Fitting a helical minibinder to a Moraxella RHS Repeat protein

A surface that mixes aromatic and aliphatic side chains with charged ones poses a double problem. A binder must cover the nonpolar groups, yet any polar group that it cuts off from water needs a new partner. The RHS Repeat protein from Moraxella presents such a surface, built from strands, their connecting loops and a stretch of helix.

The target sequence is: MIKTEKFDLDTHFITIYRNSNEKIIRSVITDLNGIVLQDKLCEYDTSGNKICDCVYDNSQTLVAYREYYSEQDYFGYRDYKLINGKFELLLSTKQEWLIADKKHKFTWYDNQGQFIYYDLFEYDDDIGDMIWQFCYDKDDNMVKPKYLEQYCDYYLKFI

The binder has three helices and 91 residues, and starts as: MEPVNSPEAKRLYKEIIEALDQIIEVLREIMRNPANRGGAPKQSQAMILLYRFIASKRAVKKAKGKLTLEEYQRLARRSRQDLKYLRYIKR

In silico complex, binder last:
């Protein structure tokens, strides 16, 4: 059974579809006239881990996709976008859960696989809350998180 | 239409700031959820949105007293809708 919920965000609508396991399997964004601005399909493996997001435009053309990967000690994703008739790598990420240190490291790589910067999130068990968010360069110097402004996820532009 | 500093505009400003604070807290809750560690796509999305909403809160504070009543009303409605949506996808 697929559960559906629709949200009125003033300039557009977002409709979310969930499967029987409460996983989001589709997200559709329309303008106020019902014209589809974005249609995203989400895929999961048999263990419930997300493996792909596929983004379609109003002509049902695949325009972007995110490929998820998972290894023993890290996971992440690669974003691809349709550019001049070809899918080009836009960026990739690597996420590491440093359990002993209660930290979550999120590393960003450009379309050439080159390190850009990493974010470090630190959590306090006593309050169950994130204490710190810091962005660092390759030499571990604290920097401004300007990368996110240049490489916004295609489907996030509607929120 | 002209910027206003009426009691209603001040109330809407407070409502907008309070809603943005709650949005930021919802996004932080998504980021700290240990159930997401095995493929935390929600965490990476929440991080990007968190940055955007922190910037939005800063912009609204900078524009205090410089918006029309209609603009305050629109921002308040949008902030409530964003909060409702983000609470739903947090599940």

Nothing here is measured, and both the structures and the effects on binding come from computational prediction. Each mutant is compared with the parent sequence, meaning the best design up to that point. Substitutions are always in the binder.

For binding to the target, Y88L is predicted to be very harmful. In helix 3, Y88 lies against target E5, F7, I16 and R18, and its backbone forms a hydrogen bond to R18. The leucine mutant cannot be placed reliably on the target, so there are no new contacts to explain the loss. Tyrosine stays.

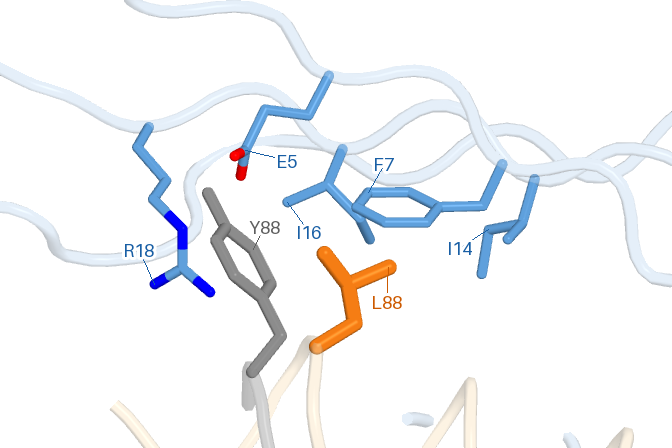
Y88L beside target E5, F7, I14, I16 and R18, with the old side chain in gray, the new one in orange and target residues in blue. These views use one predicted model apiece and draw its polar contacts as dashes; the text goes by what most predictions agree on, which may be fewer bonds.

The double mutant S44W and M47Y is expected to perform far worse than the parent sequence. Both positions lie in helix 2, where S44 touches target Y77 and F106, and M47 fits against target F106, W108 and F121. No dependable binding arrangement emerges. The larger rings may crowd this aromatic surface, although neither can be blamed individually, and both are discarded.

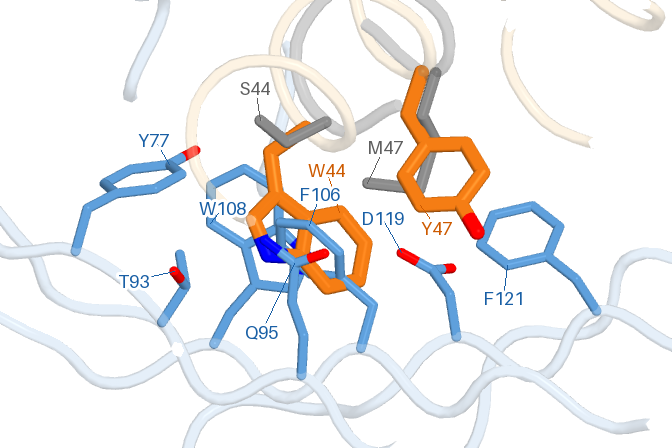
S44W and M47Y laid onto the parent's pose, near target Y77, Q95, F106, W108 and F121.

If P41E is made, the binder is predicted to bind far better. Proline 41, early in helix 2, rests against target K50 and Y68. Glutamate keeps these contacts and adds salt bridges to target K40 and K50. Attraction to the lysines apparently outweighs repulsion from nearby target D53. This mutant becomes the parent sequence.

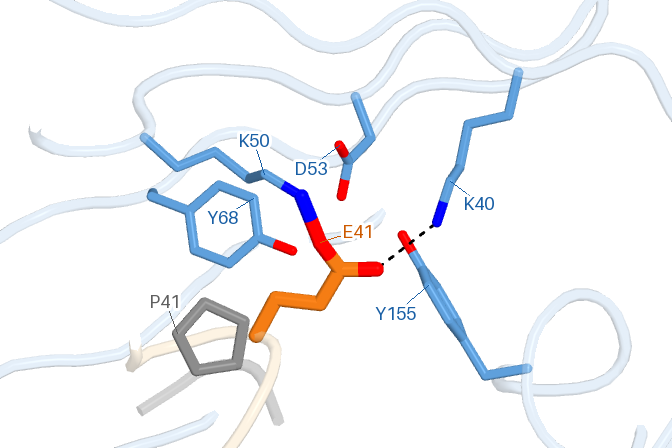
P41E with target K40, K50, D53 and Y68.

For the mutant combining I48V and Y88F, the modelled interface binds far worse. In helix 2, I48 touches target L156, while valine also meets L148 and C152. Phenylalanine 88 preserves the ring packing but lacks the hydroxyl that bonds to target R18, and binder I89 leaves target I24. Those losses may contribute, but the two substitutions cannot be separated. Neither is kept.

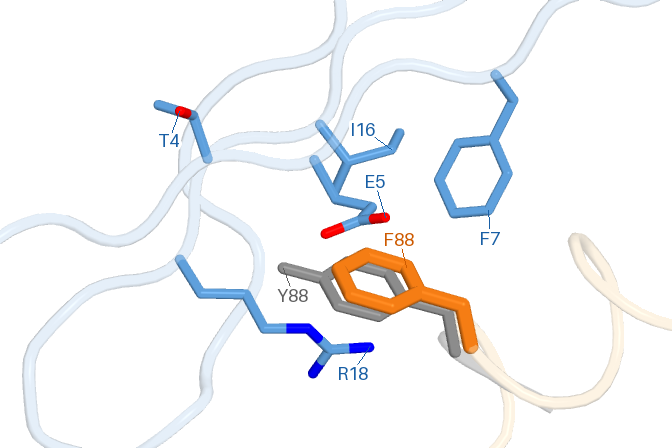
Y88F with target E5, F7, I16 and R18.

Should Y88L be made with E41 now present, recognition of the target is expected to deteriorate sharply. Leucine retains contact with target F7 and I16 and the backbone bond to R18, but gives up the packing against E5 and R18 and the side-chain hydrogen bond. The binder shifts, and its E41 loses the bridge to target K40. Leucine seems to seat poorly here in either background and is again rejected.

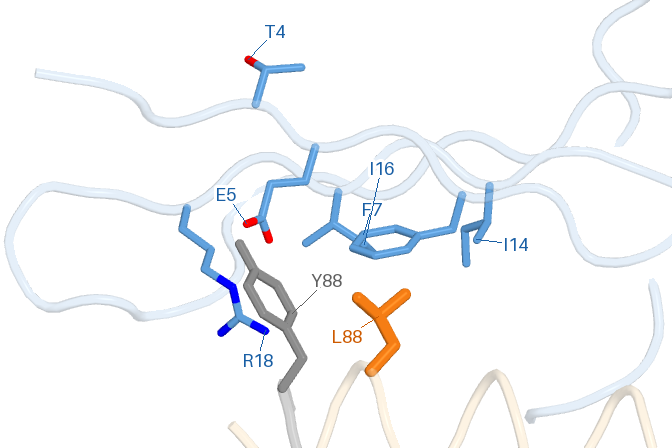
Y88L with target T4, E5, F7, I14, I16 and R18.

Q81Y is computed to be strongly detrimental to binding. Glutamine 81, in helix 3, lies against target D8, beside a loop that also carries D10. With tyrosine, the binder's placement is too uncertain to interpret. A bulky, uncharged ring may be a poor partner for this acidic edge, and glutamine remains.

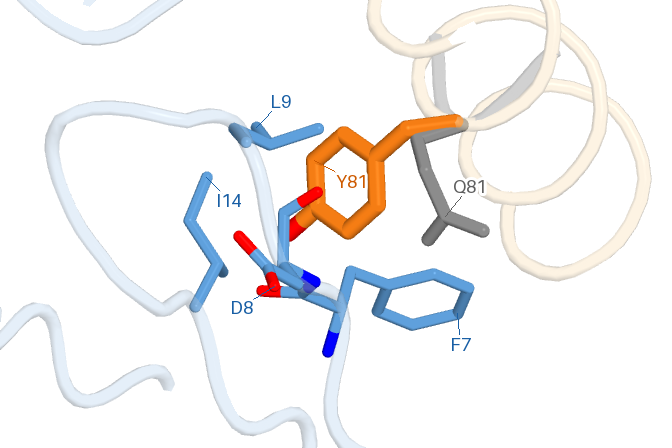
Q81Y laid onto the parent's pose, near target F7, D8, L9 and I14.

Against the target, the E41D mutant is predicted to perform on par with the parent sequence. The shorter aspartate keeps the salt bridge to target K50 and the contact with Y68, while losing both the attraction to K40 and the close approach to D53. A carboxylate near K50 therefore seems to be the essential feature. With no clear gain, E41 is retained.

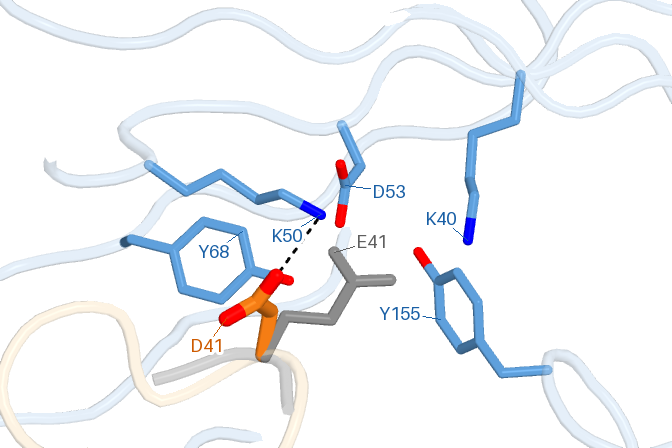
E41D with target K40, K50, D53 and Y68.

If R28K and Q45T are made together, the binder is expected to bind about equally well. In helix 1, R28 has no consistent partner, whereas lysine pairs with target D129 and touches M130. Position 45, in helix 2, stays peripheral, grazing target K40 as glutamine and L156 as threonine. A new salt bridge thus need not bring a net gain, perhaps because it replaces favorable interactions with water. The parent sequence is unchanged.

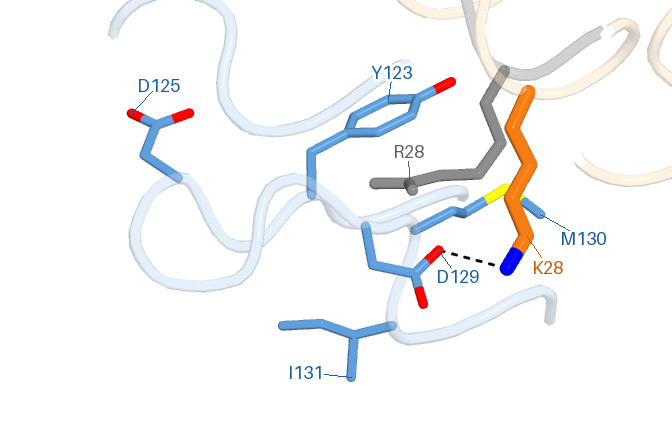
R28K with target Y123, D125, D129 and M130.

For the K84Y mutant, predicted binding is far weaker. Lysine 84, in helix 3, lies along target F7 and forms a salt bridge with E5, illustrating how one side chain can offer both a hydrocarbon stem and a charged tip. Tyrosine cannot supply the charge, but without a reliable model of the complex the cause remains uncertain. Lysine stays.

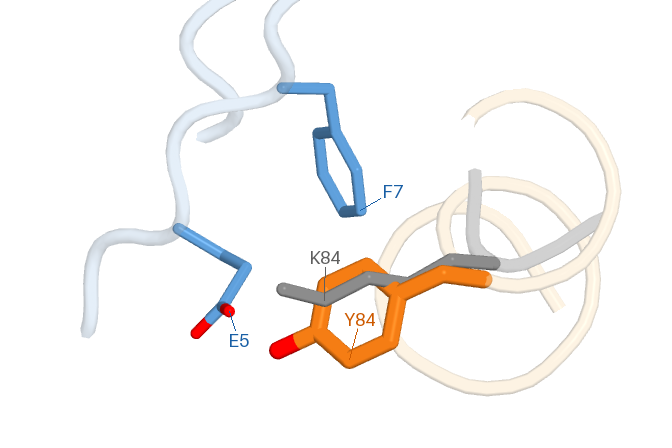
K84Y laid onto the parent's pose, near target E5 and F7.

Should K84V be made, modelled recognition deteriorates greatly. Valine meets target L9 instead of E5 and F7. The binder also moves, so that its E41, M47 and I48 lose their respective contacts with target K40, F106 and L156. A short, branched side chain apparently cannot replace the long, flexible lysine, and the mutant is set aside.

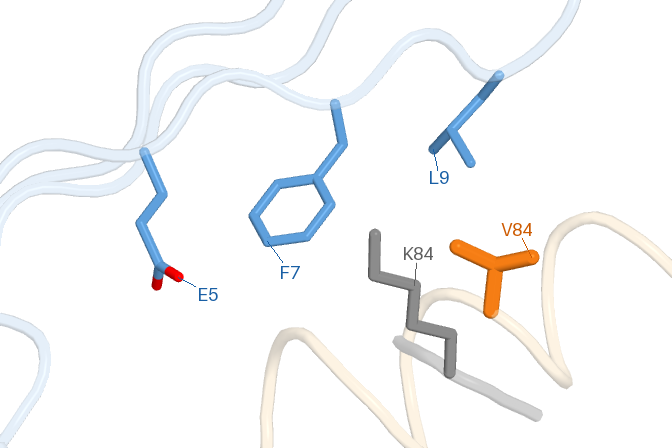
K84V with target E5, F7 and L9.

For binding to the target, the combination of Q45M and Y88A is predicted to be beneficial. Where Q45 only brushes target K40, methionine settles against L156. Alanine 88 gives up most of the tyrosine's contacts but keeps target F7 and the backbone bond to R18. Elsewhere, binder R32 gains a salt bridge to target D129. The new nonpolar contact may offset the missing ring, although neither substitution is tested alone. Both enter the parent sequence.

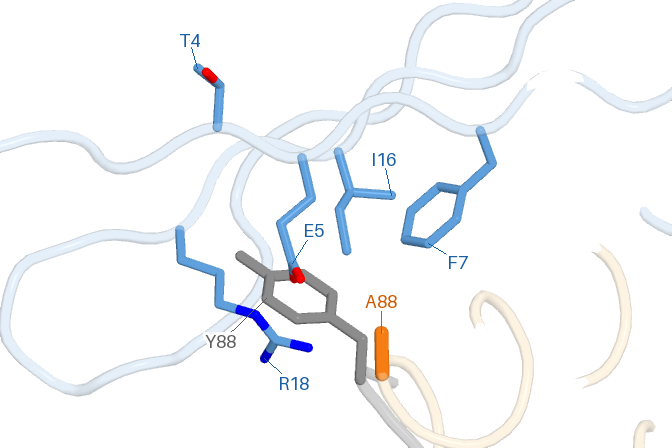
Y88A with target E5, F7, I16 and R18.

The mutant carrying E25H and A88L is expected to perform far worse than this parent sequence. Histidine 25, in helix 1, removes a negative charge near target D129 but finds no lasting partner. Leucine 88 adds target I16 to alanine's contacts, while binder R37 and M47 lose target D101 and W108, respectively. The result agrees with the earlier leucine mutants, though histidine may share responsibility. Both are dropped.

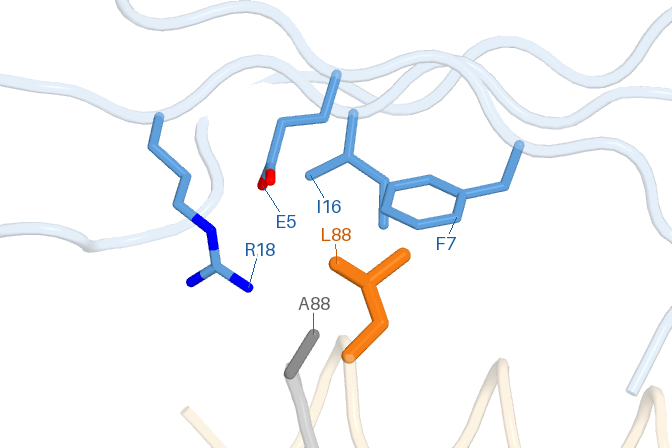
A88L with target E5, F7, I16 and R18.

If Y51I is made, the binder is predicted to bind about as well as before. In helix 2, Y51 forms a hydrogen bond to target D119 and touches Q133, P145 and L148. Isoleucine exchanges these for contact with target F121, suggesting that this position can use alternative nonpolar surfaces. The parent sequence keeps tyrosine.

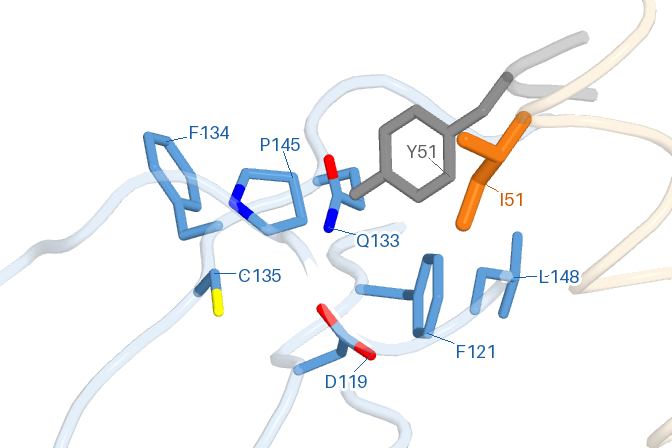
Y51I with target D119, F121, Q133, P145 and L148.

For the Q81V mutant, the computed interface binds worse. In the current parent sequence, Q81 both touches target D8 and forms a hydrogen bond to its backbone. Valine instead rests against target L9, and binder R74 loses its salt bridge to target D10. As with tyrosine, replacing a flexible polar side chain here appears costly, so valine is rejected.

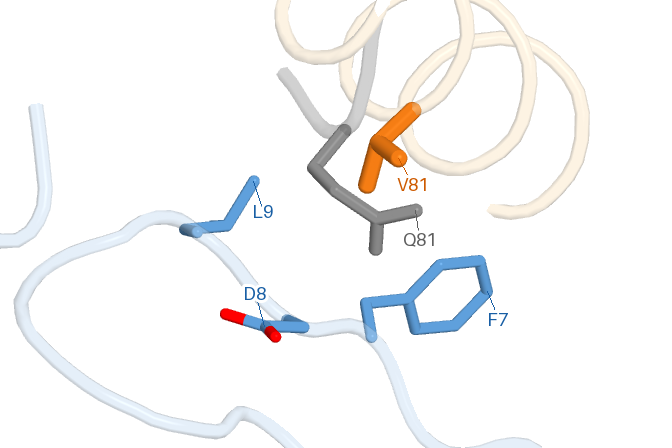
Q81V with target F7, D8 and L9.

Should R78I be made, recognition is predicted to deteriorate. Arginine 78, in helix 3, lies against target L9 and donates a hydrogen bond to its backbone. Isoleucine has no side-chain donor and sits by the charged target D10, probably a poorer chemical match. Arginine is retained.

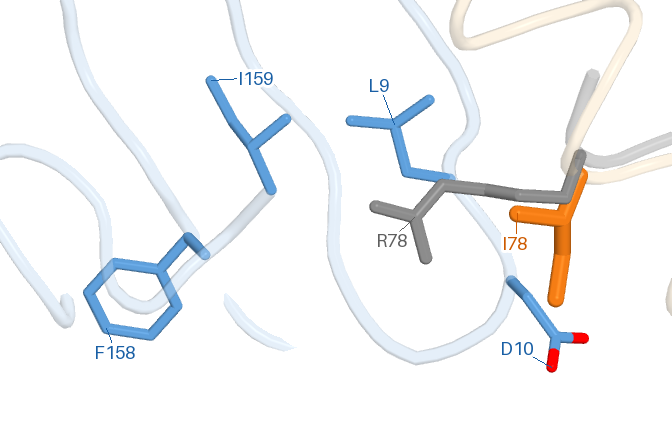
R78I with target L9, D10, F158 and I159.

S44M is expected to harm binding. Methionine touches the same target residues as serine, Y77 and F106, so the local contacts do not explain the result. However, binder R37, in the preceding loop, loses target W97 and D101. Extra bulk may disturb the neighboring fit, which would also agree with the earlier mutant containing S44W. Serine stays.

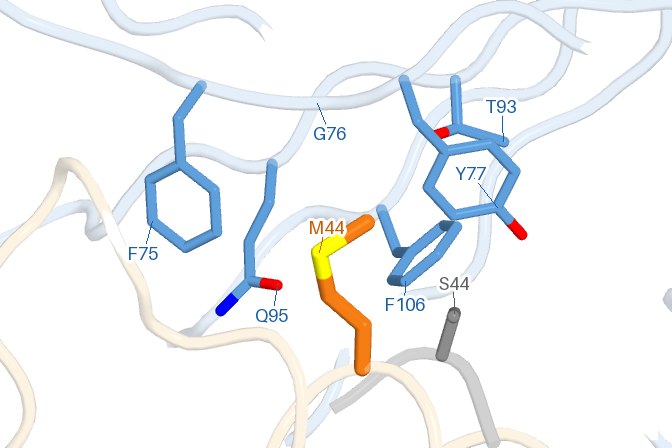
S44M with target F75, Y77, Q95 and F106.

Against the target, the double mutant R32E and K84W is predicted to perform worse than the parent sequence. In helix 1, R32 bonds to the backbone of target G128 and pairs with D129, whereas glutamate loses both and touches W97. Tryptophan 84 contacts target F7, as lysine does in this background. Charge reversal beside an acidic loop is a plausible cause, but other replacements of K84 also fare badly. Neither substitution is adopted.

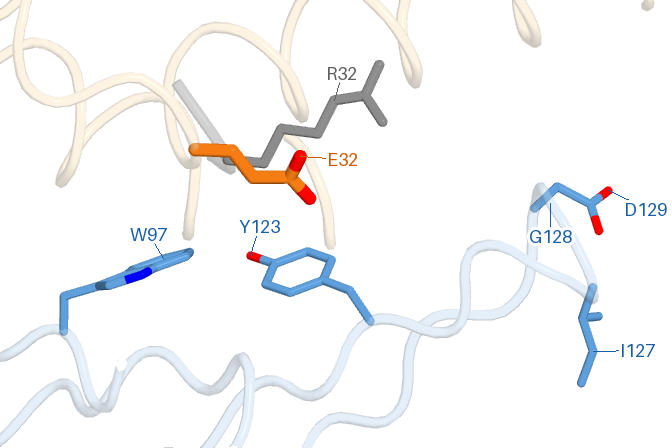
R32E with target W97, Y123, G128 and D129.

If G39D and Q81K are made together, the binder is expected to bind better. Loop position 39 only skims target F75 with either residue, and aspartate loses glycine's faint contact with Y68. Lysine 81 trades the hydrogen bond to the target backbone for salt bridges with D8 and D10, and also lies against L9. Binder E41 again pairs with target K40. Charge complementarity at position 81 is an attractive explanation, though a contribution from D39 cannot be excluded. Both are carried forward.

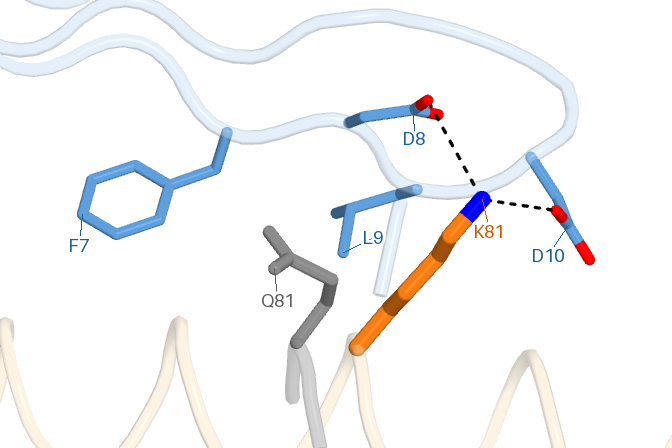
Q81K with target F7, D8, L9 and D10.

The best design overall combines G39D, P41E, Q45M, Q81K and Y88A. Its interface is modelled with confidence, and it is predicted to bind far better than the starting design.

Its sequence is: MEPVNSPEAKRLYKEIIEALDQIIEVLREIMRNPANRGDAEKQSMAMILLYRFIASKRAVKKAKGKLTLEEYQRLARRSRKDLKYLRAIKR

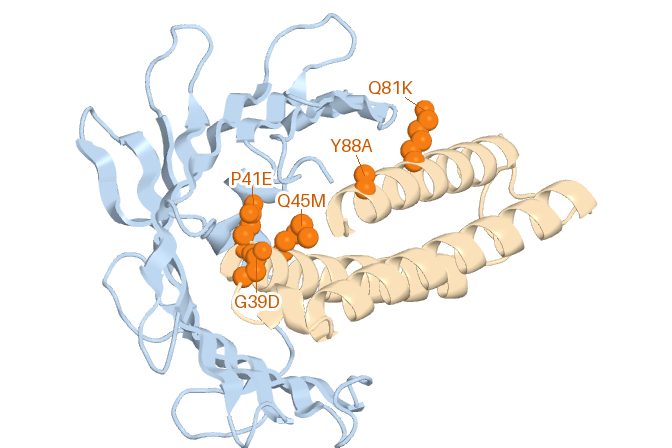
The final complex, with the target in pale blue, the binder in pale orange and side chains that differ from the start as orange spheres.

The predictions favor a nonpolar center bordered by matched charges. Binder M31 and M47 cover the target's aromatic patch around F106 and F121, binder M45, I48 and L49 cover the target region from L148 to I159, and binder Y85 rests on target F7 and I14. At the border, the clearest preference is for an acidic residue at binder position 41, facing target K50. Long, basic side chains at binder positions 77, 78 and 81 suit target D8 through D10, while binder R32 and R37 engage other acidic loops. Lysine is the preferred residue among those tried at binder position 84.

The predictions also favor keeping binder position 44 small, whereas position 51 accepts tyrosine or isoleucine. Position 88 accommodates tyrosine or, alongside M45, alanine, each with a backbone bond to target R18. The choices to avoid in the binder are leucine at 88, bulk at 44, tyrosine or valine at 81 or 84, isoleucine at 78 and, less certainly, a negative charge at 32.